Mutational analysis of a nanobody designed against FtsZ-localized protein A

The target was FtsZ-localized protein A from Caulobacter vibrioides.

Target sequence: MSVERTLHHFPLDPASRQVRLALGEKRLPFVEMQVRYWEMPPEFTSLNPSGMPPVLVETKHQRNLVICETRAILEHIEETETEPPLLGRDPAERAEARRLLQWFDRKFDNEVNGFLLHEKMEKRLLRMGAPDLAALRQGREALRMHLGYIESLLQTRDWLAGRRMSLADFAAAAHLSVIDYFGDVPWKDFQAAKTWYMKLKSRPCFRPILADRWPGLAPAAHYDDLDF

Starting nanobody, numbered sequentially rather than by an antibody scheme: EVQLVESGGGVVQPGGSLRLSCAASGFTFRDSLLYWYRQAAGIERELIASIDSSGDTYYADSVKGRFTISRDNSENTMYLQMNSLRAEDTGLYYCVKQGELTPESEYGIIEDHWGQGTLVTVSS

Here is the predicted structure of the unmutated complex.
């Protein structure tokens, strides 16, 4: 109410989805402004020289604070809107949540999204031709390894970073949700990960994620089903 | 110097239509993110619509389906077509251009550019 929030985002962007989930979980209202970041709109690159979503703009007393980059945005939200806490309350809990944030934003992104989302989404947005089948196989193999890692964590943890739901869960779910949009997550082979994901998918903050549609990129049939 | 001059406001009956215009100068119009805001008496300004350089639009739920934002880059003019007007649409309507970071900016702080507004009154 005293702070107005606008998020410049792309609906099928894992980084953007992390911020949408965090804002939604904290019940913070925001305006969604979609950005075709691959077209490098000048008004967007003037806000963020990297040219990548998300970008959060907070307006208070007619002054706009522009916060670029996913991690900077998430940390800012956590510092200024403390409830519910999404990083943990002591340094060790926060360190583990942050480690997993980095895991998904760097290792998962490079090994999975760099193949699956590049071939199935980015090539279509940029009209770069058909998917490369070898690249798709490579991304699907890496995805299975990452799901196995998620399941290994869940053998001893209720949530990815420990006993409490955190930004680590939102990062993992945001990345998986975009791949699931395209139908590439092999849920049948990873039941513990599926059960964990269903807990996140059923949260109110996830509803706008499940409603996302982009022209020319239809979601998988089960994408918005809570009992998939 | 950025200049934004709104026009087209007036008095209209409920259910009527108005078209607002915003004449712009002092910046590269085709490369800008533009907004319409409105302010009713005693209420904070409300973002009602936006249009970016790609032509993508946003509408607040309160106006979705009734208002249409558009831009004419050859005339450096933004428009707001307002149909099916209601009493609660009464207010001062502002044309707004997204601000930019400059070397003089405080870290991450920008200020948008606002017109003086044009008054819309919906009354029976």
């Amino acid at each position: 109410m005293s702070v107005e929030r606008t998020l410049h985002h792309f609906p099928l962007d894992p980084a953007s989805r992390q911020v949408r989930l965090a804002l939604g979980e904290k019940r913070l209202p925001f305006v969604e402004m979609q950005v075709r970041y691959w077209e490098m709109p000048p008004e967007f690159t003037s806000l963020n020289p990297s040219g990548m979503p998300p970008v959060l703009v907070e307006t208070k007393h007619q002054r706009n604070l522009v916060i670029c980059e996913t991690r900077a945005i998430l940390e800012h939200i956590e510092e200024t809107e403390t409830e519910p806490p999404l990083l943990g309350r002591d340094p060790a809990e926060r360190a583990e949540a942050r480690r997993l944030l980095q895991w998904f934003d760097r290792k998962f992104d490079n090994e999975v999204n760099g193949f699956l989302l590049h071939e199935k989404m980015e090539k279509r947005l940029l009209r770069m031709g058909a998917p490369d089948l070898a690249a798709l196989r490579q991304g699907r193999e890496a995805l299975r390894m990452h799901l196995g890692y998620i399941e290994s964590l869940l053998q001893t943890r209720d949530w990815l970073a420990g006993r409490r739901m955190s930004l680590a869960d939102f990062a993992a779910a945001a990345h998986l949700s975009v791949i699931d949009y395209f139908g590439d997550v092999p849920w049948k082979d990873f039941q513990a990960a599926k059960t964990w994901y269903m807990k996140l998918k059923s949260r109110p903050c996830f509803r706008p994620i499940l409603a996302d549609r982009w022209p020319g990129l239809a979601p998988a049939a089960h994408y918005d089903d809570l009992d998939f | 110097e950025v200049q934004l001059v709104e026009s087209g406001g007036g008095v209209v009956q409920p259910g009527g239509s108005l078209r607002l215009s915003c004449a712009a100068s002092g910046f590269t119009f085709r490369d800008s993110l533009l907004y319409w805001y409105r302010q009713a008496a005693g209420i904070e300004r409300e973002l009602i619509a936006s249009i970016d350089s790609s032509g993508d639009t946003y509408y607040a739920d309160s106006v979705k389906g009734r208002f249409t934002i558009s831009r004419d880059n050859s005339e450096n003019t933004m428009y707001l077509q307002m149909n099916s007007l209601r009493a609660e649409d009464t207010g001062l309507y502002y044309c707004v251009k997204q601000g930019e970071l400059t070397p003089e900016s405080e870290y991450g702080i920008i200020e948008d550019h606002w017109g003086q507004g044009t008054l819309v009154t919906v009354s029976s």

All structures and outcomes below were predicted by computation, and no affinity was measured.

The first mutant carried I109Y in CDR3, where Ile109 of the starting nanobody, the initial reference, rested against target Leu65. The mutation made predicted binding essentially no different. Tyr109 reached target Arg63 and Asn64 as well as Leu65, but the broader contact brought no evident benefit, and the reference was kept.

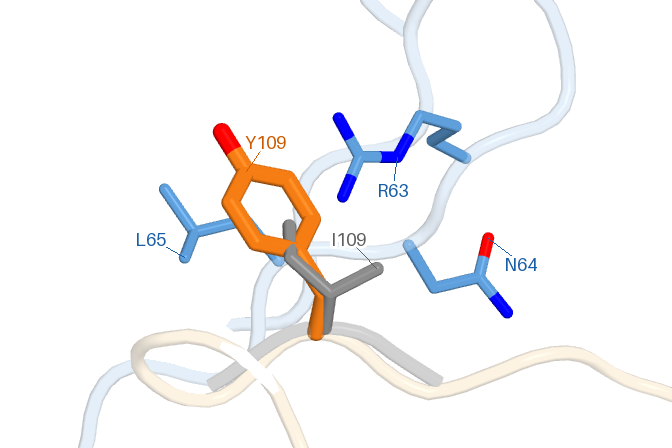
I109Y is shown beside target Arg63, Asn64 and Leu65, with the old side chain gray, the new one orange and target residues blue. Dashes in these pictures mark polar contacts in a single prediction; the description keeps to bonds found in a majority of the models.

S50W/G108W changed Ser50 in CDR2, which grazed target Met33, and Gly108 in CDR3, which shared a backbone hydrogen bond with target Val66. The variant was predicted to bind far worse and was dropped. It could not be placed reliably on the target. One or both tryptophans may have been too bulky for sites previously held by very small residues.

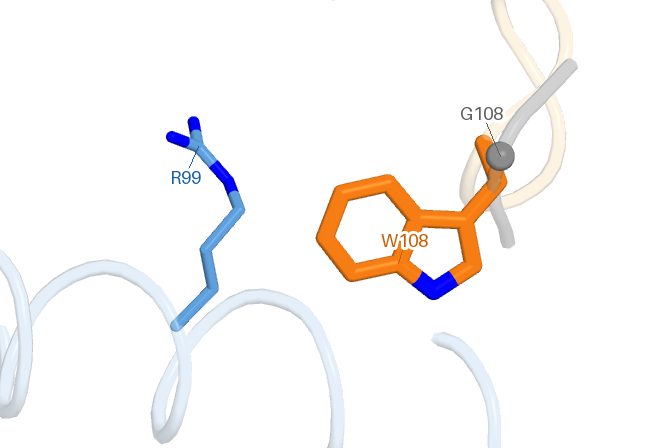
G108W is shown with target Arg99, with the previous binder superimposed on the new pose.

L33Y replaced a CDR1 leucine that lay against target Glu43. When it was introduced, the modelled complex was weaker. Tyr33 hydrogen-bonded to target His8 and touched Met33 and Glu43, but binder Asp56 lost its salt bridge to target Arg36, and binder Leu47 left target Val31. Accommodating the rigid ring possibly cost more than its contacts returned, and leucine was retained.

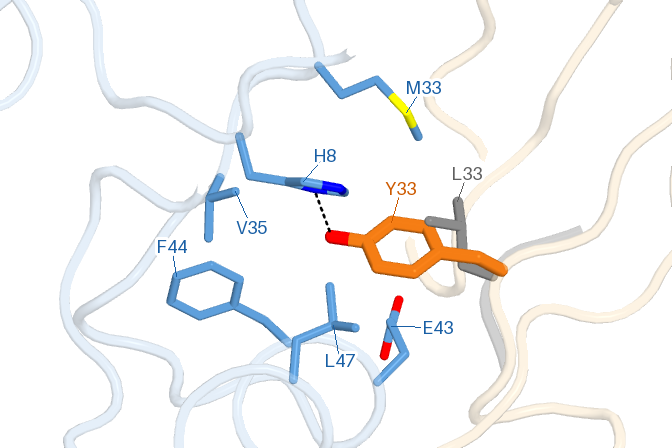
L33Y is shown among target His8, Met33, Val35 and Glu43.

E106Y removed a CDR3 glutamate that formed a salt bridge with target Arg63. It made predicted binding weaker and was not adopted. Tyr106 found no lasting partner on the target, suggesting that a useful charge pair had been given up without adequate replacement.

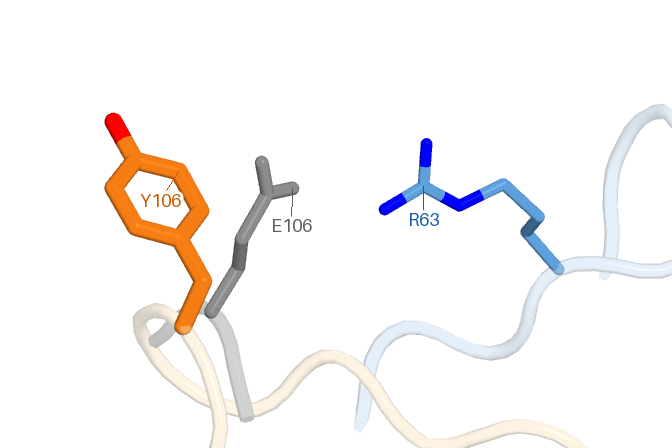
E106Y is shown with target Arg63.

D31N/Q98N/I109Y altered Asp31 in CDR1 and Gln98 and Ile109 in CDR3, which contacted target Pro42, Leu47 and Leu65, respectively. This variant was expected to bind worse and was set aside. Asn31 added a backbone hydrogen bond to target Glu43, and Tyr109 covered target Arg63 and Leu65, but Asn98 scarcely reached the surface and binder Ile110 lost its packing against target Asn64. Shortening residue 98 may have contributed, although it was not tested alone.

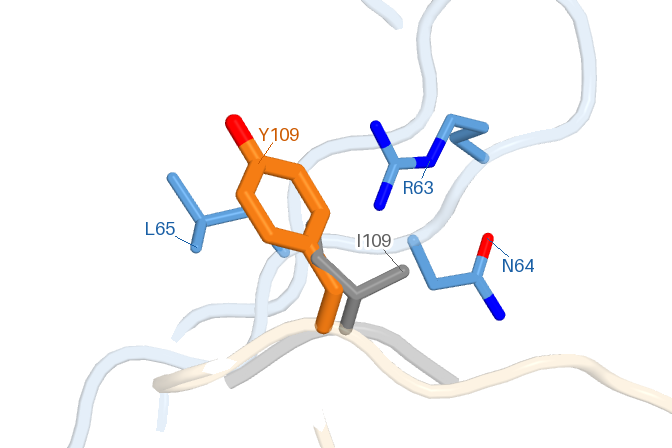
I109Y is shown against target Arg63, Asn64 and Leu65.

L33R again replaced the CDR1 leucine beside target Glu43. With arginine introduced, the predicted complex was tighter, and this mutant became the reference. Arg33 lay against target His8, Met33 and Glu43. Binder Ser50 and Tyr58 also closed onto target Met33, and binder Gln98 hydrogen-bonded to the backbone of target Glu43. A flexible side chain probably fitted here better than tyrosine, and its positive charge may have eased the proximity of binder Asp52 to target Glu43.

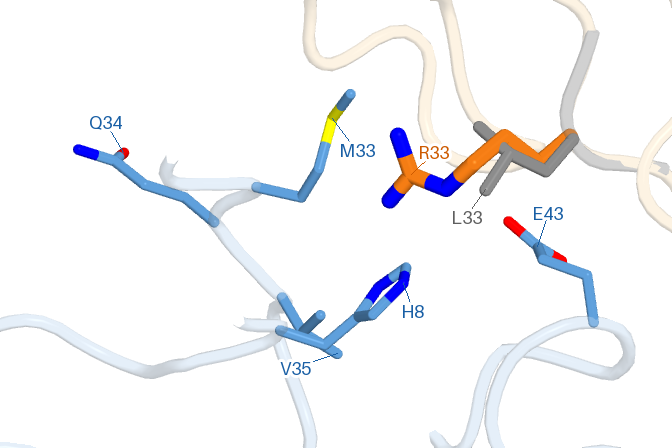
L33R is shown among target His8, Met33, Gln34, Val35 and Glu43.

D31N/G108M/I109Y changed Asp31, which now touched target Pro42 and bonded to the Glu43 backbone, along with Gly108 and Ile109, the partners of target Val66 and Leu65. The combination made computed binding weaker and was discarded. Met108 preserved the backbone bond and Tyr109 added target Arg63, whereas Asn31 kept only Pro42. Binder Arg33 gained a salt bridge to target Glu43 but left His8, and binder Ser54 lost its hydrogen bond to target Glu39. These shifts around CDR1 and CDR2 may explain the decline.

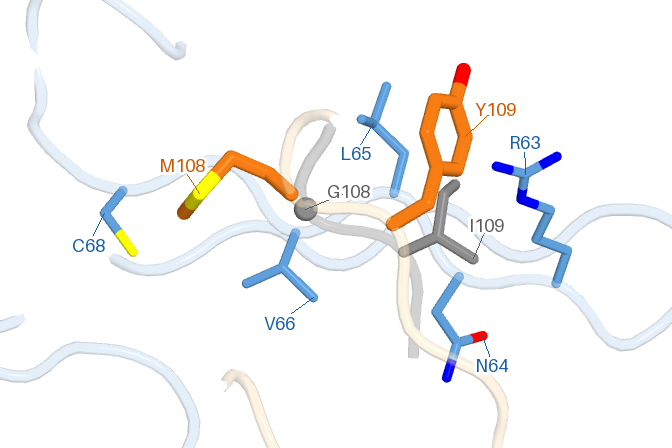
I109Y and G108M are shown along target Arg63 to Val66 and Cys68.

D31F/D56S replaced Asp31, next to target Pro42 and Glu43, and Asp56 in CDR2, which was paired with target Arg36. The variant was predicted to bind far worse, leaving the reference unchanged. Phe31 touched Pro42 without the backbone bond to Glu43, and Ser56 made no persistent contact. Binder Arg33, Ser50 and Ser54 also lost interactions. Removal of the salt bridge was a plausible cause, but could not be separated from the effect of phenylalanine.

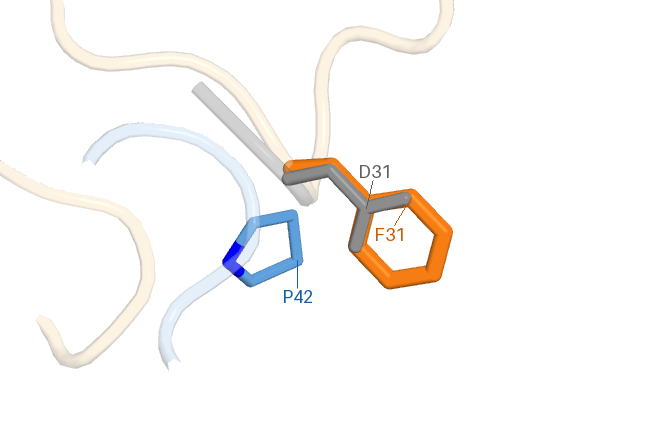
D31F is shown beside target Pro42.

D31N/L101R/I109Y changed Asp31, at target Pro42 and Glu43, Ile109, at target Leu65, and the CDR3 residue Leu101, which sat against target Leu47 and Val66. When these were introduced, the modelled complex was tighter, and all three were carried into the new reference. Arg101 stayed against Val66 and hydrogen-bonded to the backbones of target Leu47 and Val66. Asn31 touched Pro42, and Tyr109 spanned target Arg63 to Leu65. Arginine can combine nonpolar contact with hydrogen bonds to exposed carbonyls, which may have helped, but no mutant isolated its contribution.

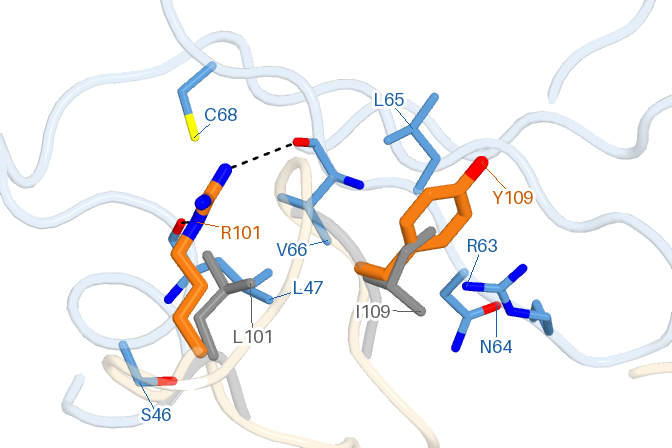
L101R and I109Y are shown with target Ser46, Leu47 and Arg63 to Val66.

G55L/Q98N/G108M altered Gly55 in CDR2, which had no stable contact, Gln98, which engaged target Glu43 and Leu47, and Gly108, opposite target Val66. Together they left predicted binding about the same and were not retained. Leu55 remained unengaged, Asn98 lost the glutamine's hydrogen bond and packing, and Met108 added contact with target Leu65. The gains and losses may have been small or may have cancelled.

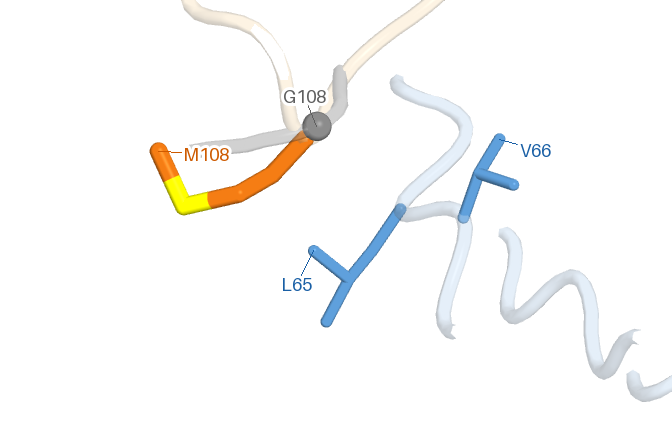
G108M is shown beside target Leu65 and Val66.

G108M was then made alone, at the glycine whose backbone bonded to target Val66. The variant was expected to bind about equally well, so the reference stood. Met108 kept that bond and touched target Leu65, while binder Arg101 lost its hydrogen bond to Val66. Methionine was probably tolerated because the main interaction at this position ran through the backbone.

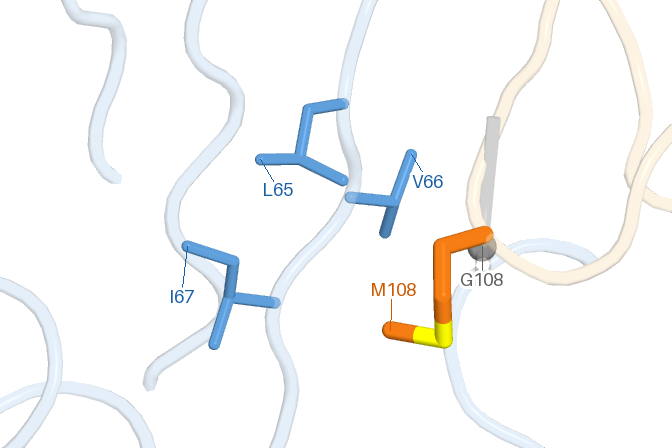
G108M is shown with target Leu65, Val66 and Ile67.

R33L restored the original leucine in place of the arginine that contacted target His8, Met33 and Glu43. With this reversion, the computed complex was weaker, and arginine was kept. Leu33 reached only Glu43, binder Gln98 lost its hydrogen bond to that residue, and binder Arg101 disengaged from target Val66. This supported the inference that Arg33 helped seat neighbouring parts of the interface.

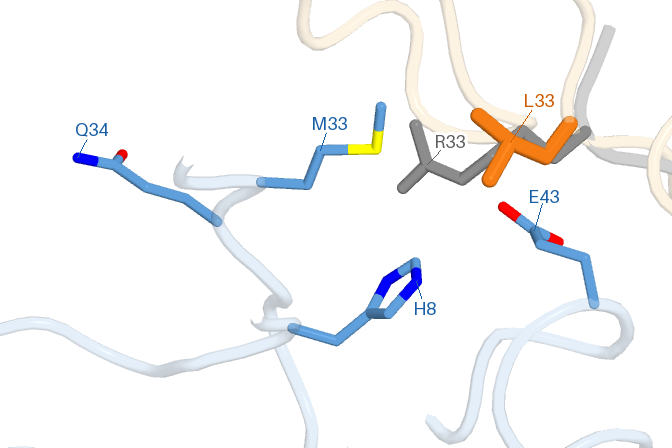
R33L is shown among target His8, Met33, Gln34 and Glu43.

G108M/D112N changed the glycine opposite target Val66 and the CDR3 aspartate that hydrogen-bonded to target Asn64. The pair made predicted binding stronger and entered the reference. Met108 retained the backbone bond, while Asn112 only brushed Asn64. Binder Ile110 gained contact with target Leu47 and a further hydrogen bond from its backbone to Asn64. Since G108M alone had been neutral, D112N appeared to make the difference, at least alongside Met108, perhaps by letting the loop settle more closely around Ile110.

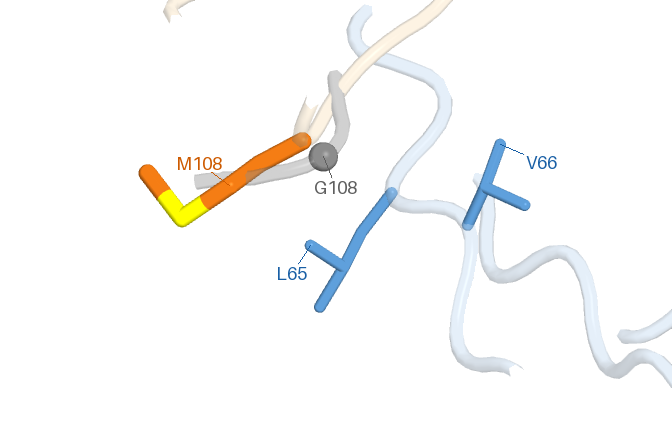
G108M is shown next to target Leu65 and Val66.

N31M/R33W/I110Q replaced Asn31, on target Pro42, Arg33, on target His8, Met33 and Glu43, and Ile110, on target Leu47, Asn64 and Val66. The variant was predicted to bind far worse and was rejected. No dependable arrangement of the complex emerged, so contacts could not explain the result. A bulky ring at 33 and a polar side chain at 110 were both possible liabilities.

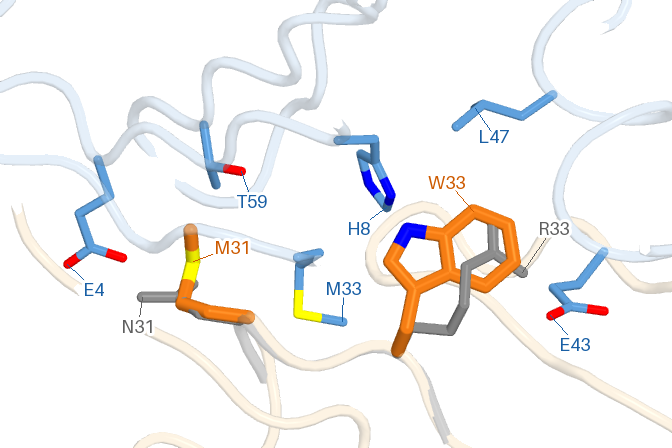
R33W and N31M are shown with target His8, Met33, Glu43 and Leu47, with the previous binder overlaid on the new pose.

D56E/I110N lengthened the aspartate paired with target Arg36 and replaced the isoleucine lying on target Leu47, Asn64 and Val66. When both were introduced, the modelled complex was about as tight as before, and neither was kept. Glu56 maintained the salt bridge. Asn110 gave up the packing but kept the backbone pairing with Asn64 and bonded to it through its side chain, which may have compensated.

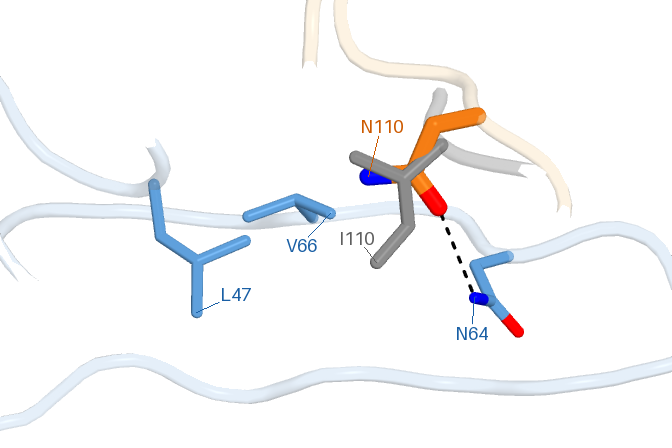
I110N is shown among target Leu47, Asn64 and Val66.

Y109F removed the hydroxyl from the tyrosine that covered target Arg63, Asn64 and Leu65. It made no appreciable difference to predicted binding, and tyrosine remained. Phe109 covered the same residues, suggesting that the ring sufficed. The salt bridge from binder Glu106 to target Arg63, absent in the reference, reappeared without evident gain.

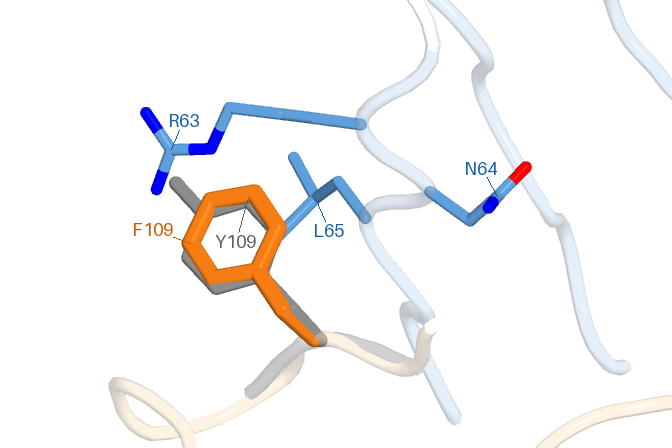
Y109F is shown against target Arg63, Asn64 and Leu65.

N31W/I110N/N112H changed Asn31, beside target Pro42, Ile110, against target Leu47, Asn64 and Val66, and Asn112, in marginal contact with Asn64. This variant was expected to bind far worse and was abandoned. Its position on the target was too uncertain to assign contacts. Because I110N had been tolerated alongside D56E, the tryptophan, the histidine or the combination seemed the likelier cause.

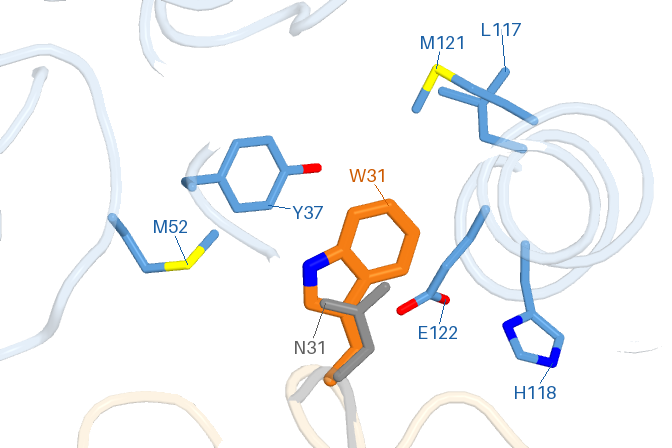
N31W is shown with target Tyr37, Met52, His118 and Met121, with the previous binder superimposed on the new pose.

S32A/R33L/I110V altered Ser32 in CDR1, which lightly touched target Glu43, Arg33, at target His8, Met33 and Glu43, and Ile110, at target Leu47, Asn64 and Val66. With these introduced, the predicted complex was far weaker, and the reference was kept. Ala32 remained marginal, Leu33 contacted only Glu43, and binder Ser50 and Tyr58 withdrew from target Met33. Val110 held its backbone hydrogen bonds but packed against Val66 alone. R33L had already been unfavourable by itself, and the shorter residue at 110 may have compounded the loss.

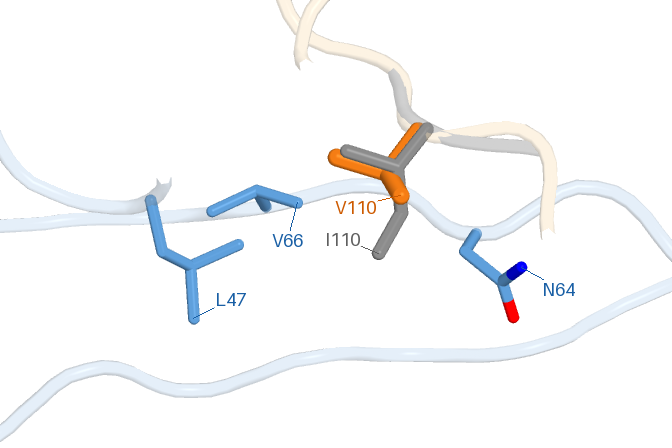
I110V is shown among target Leu47, Asn64 and Val66.

The best design overall carried D31N/L33R/L101R/G108M/I109Y/D112N. It was predicted to bind far better than the starting nanobody, and its interface was modelled with confidence.

Final sequence: EVQLVESGGGVVQPGGSLRLSCAASGFTFRNSRLYWYRQAAGIERELIASIDSSGDTYYADSVKGRFTISRDNSENTMYLQMNSLRAEDTGLYYCVKQGERTPESEYMYIENHWGQGTLVTVSS

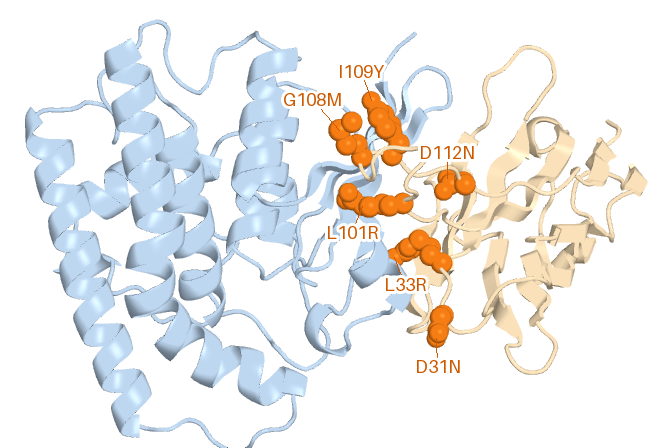
The final complex is shown with the target pale blue, the binder pale orange and the side chains that differ from the start as orange spheres.

The predictions favoured a binder that engaged two neighbouring regions of the target. At the first, around target His8, Met33 and Glu43, the clearest preference was for long, positively charged arginine at binder position 33 over leucine or tyrosine. Binder Tyr35, Ser50 and Tyr58 surrounded target Met33, while binder Ser53 and Ser54 hydrogen-bonded to target Glu43 and Glu39. Either aspartate or glutamate at binder position 56 paired with target Arg36, and glutamine at binder position 98 reached target Leu47 where asparagine fell short.

At the second region, the target strand from Arg63 to Val66 and the adjacent Leu47, the predictions favoured backbone pairing through binder positions 108 and 110. The best design combined this with isoleucine at 110 for packing, arginine at 101 for hydrogen bonding to the target backbone, and neutral asparagine at 112. Methionine at 108 and an aromatic ring at 109 were accommodated, though neither helped alone. The predictions argued against tyrosine at binder positions 33 and 106 and, on the weaker evidence of combined mutations, against removing the acid at 56 or placing large aromatic residues at 31, 33, 50 or 108.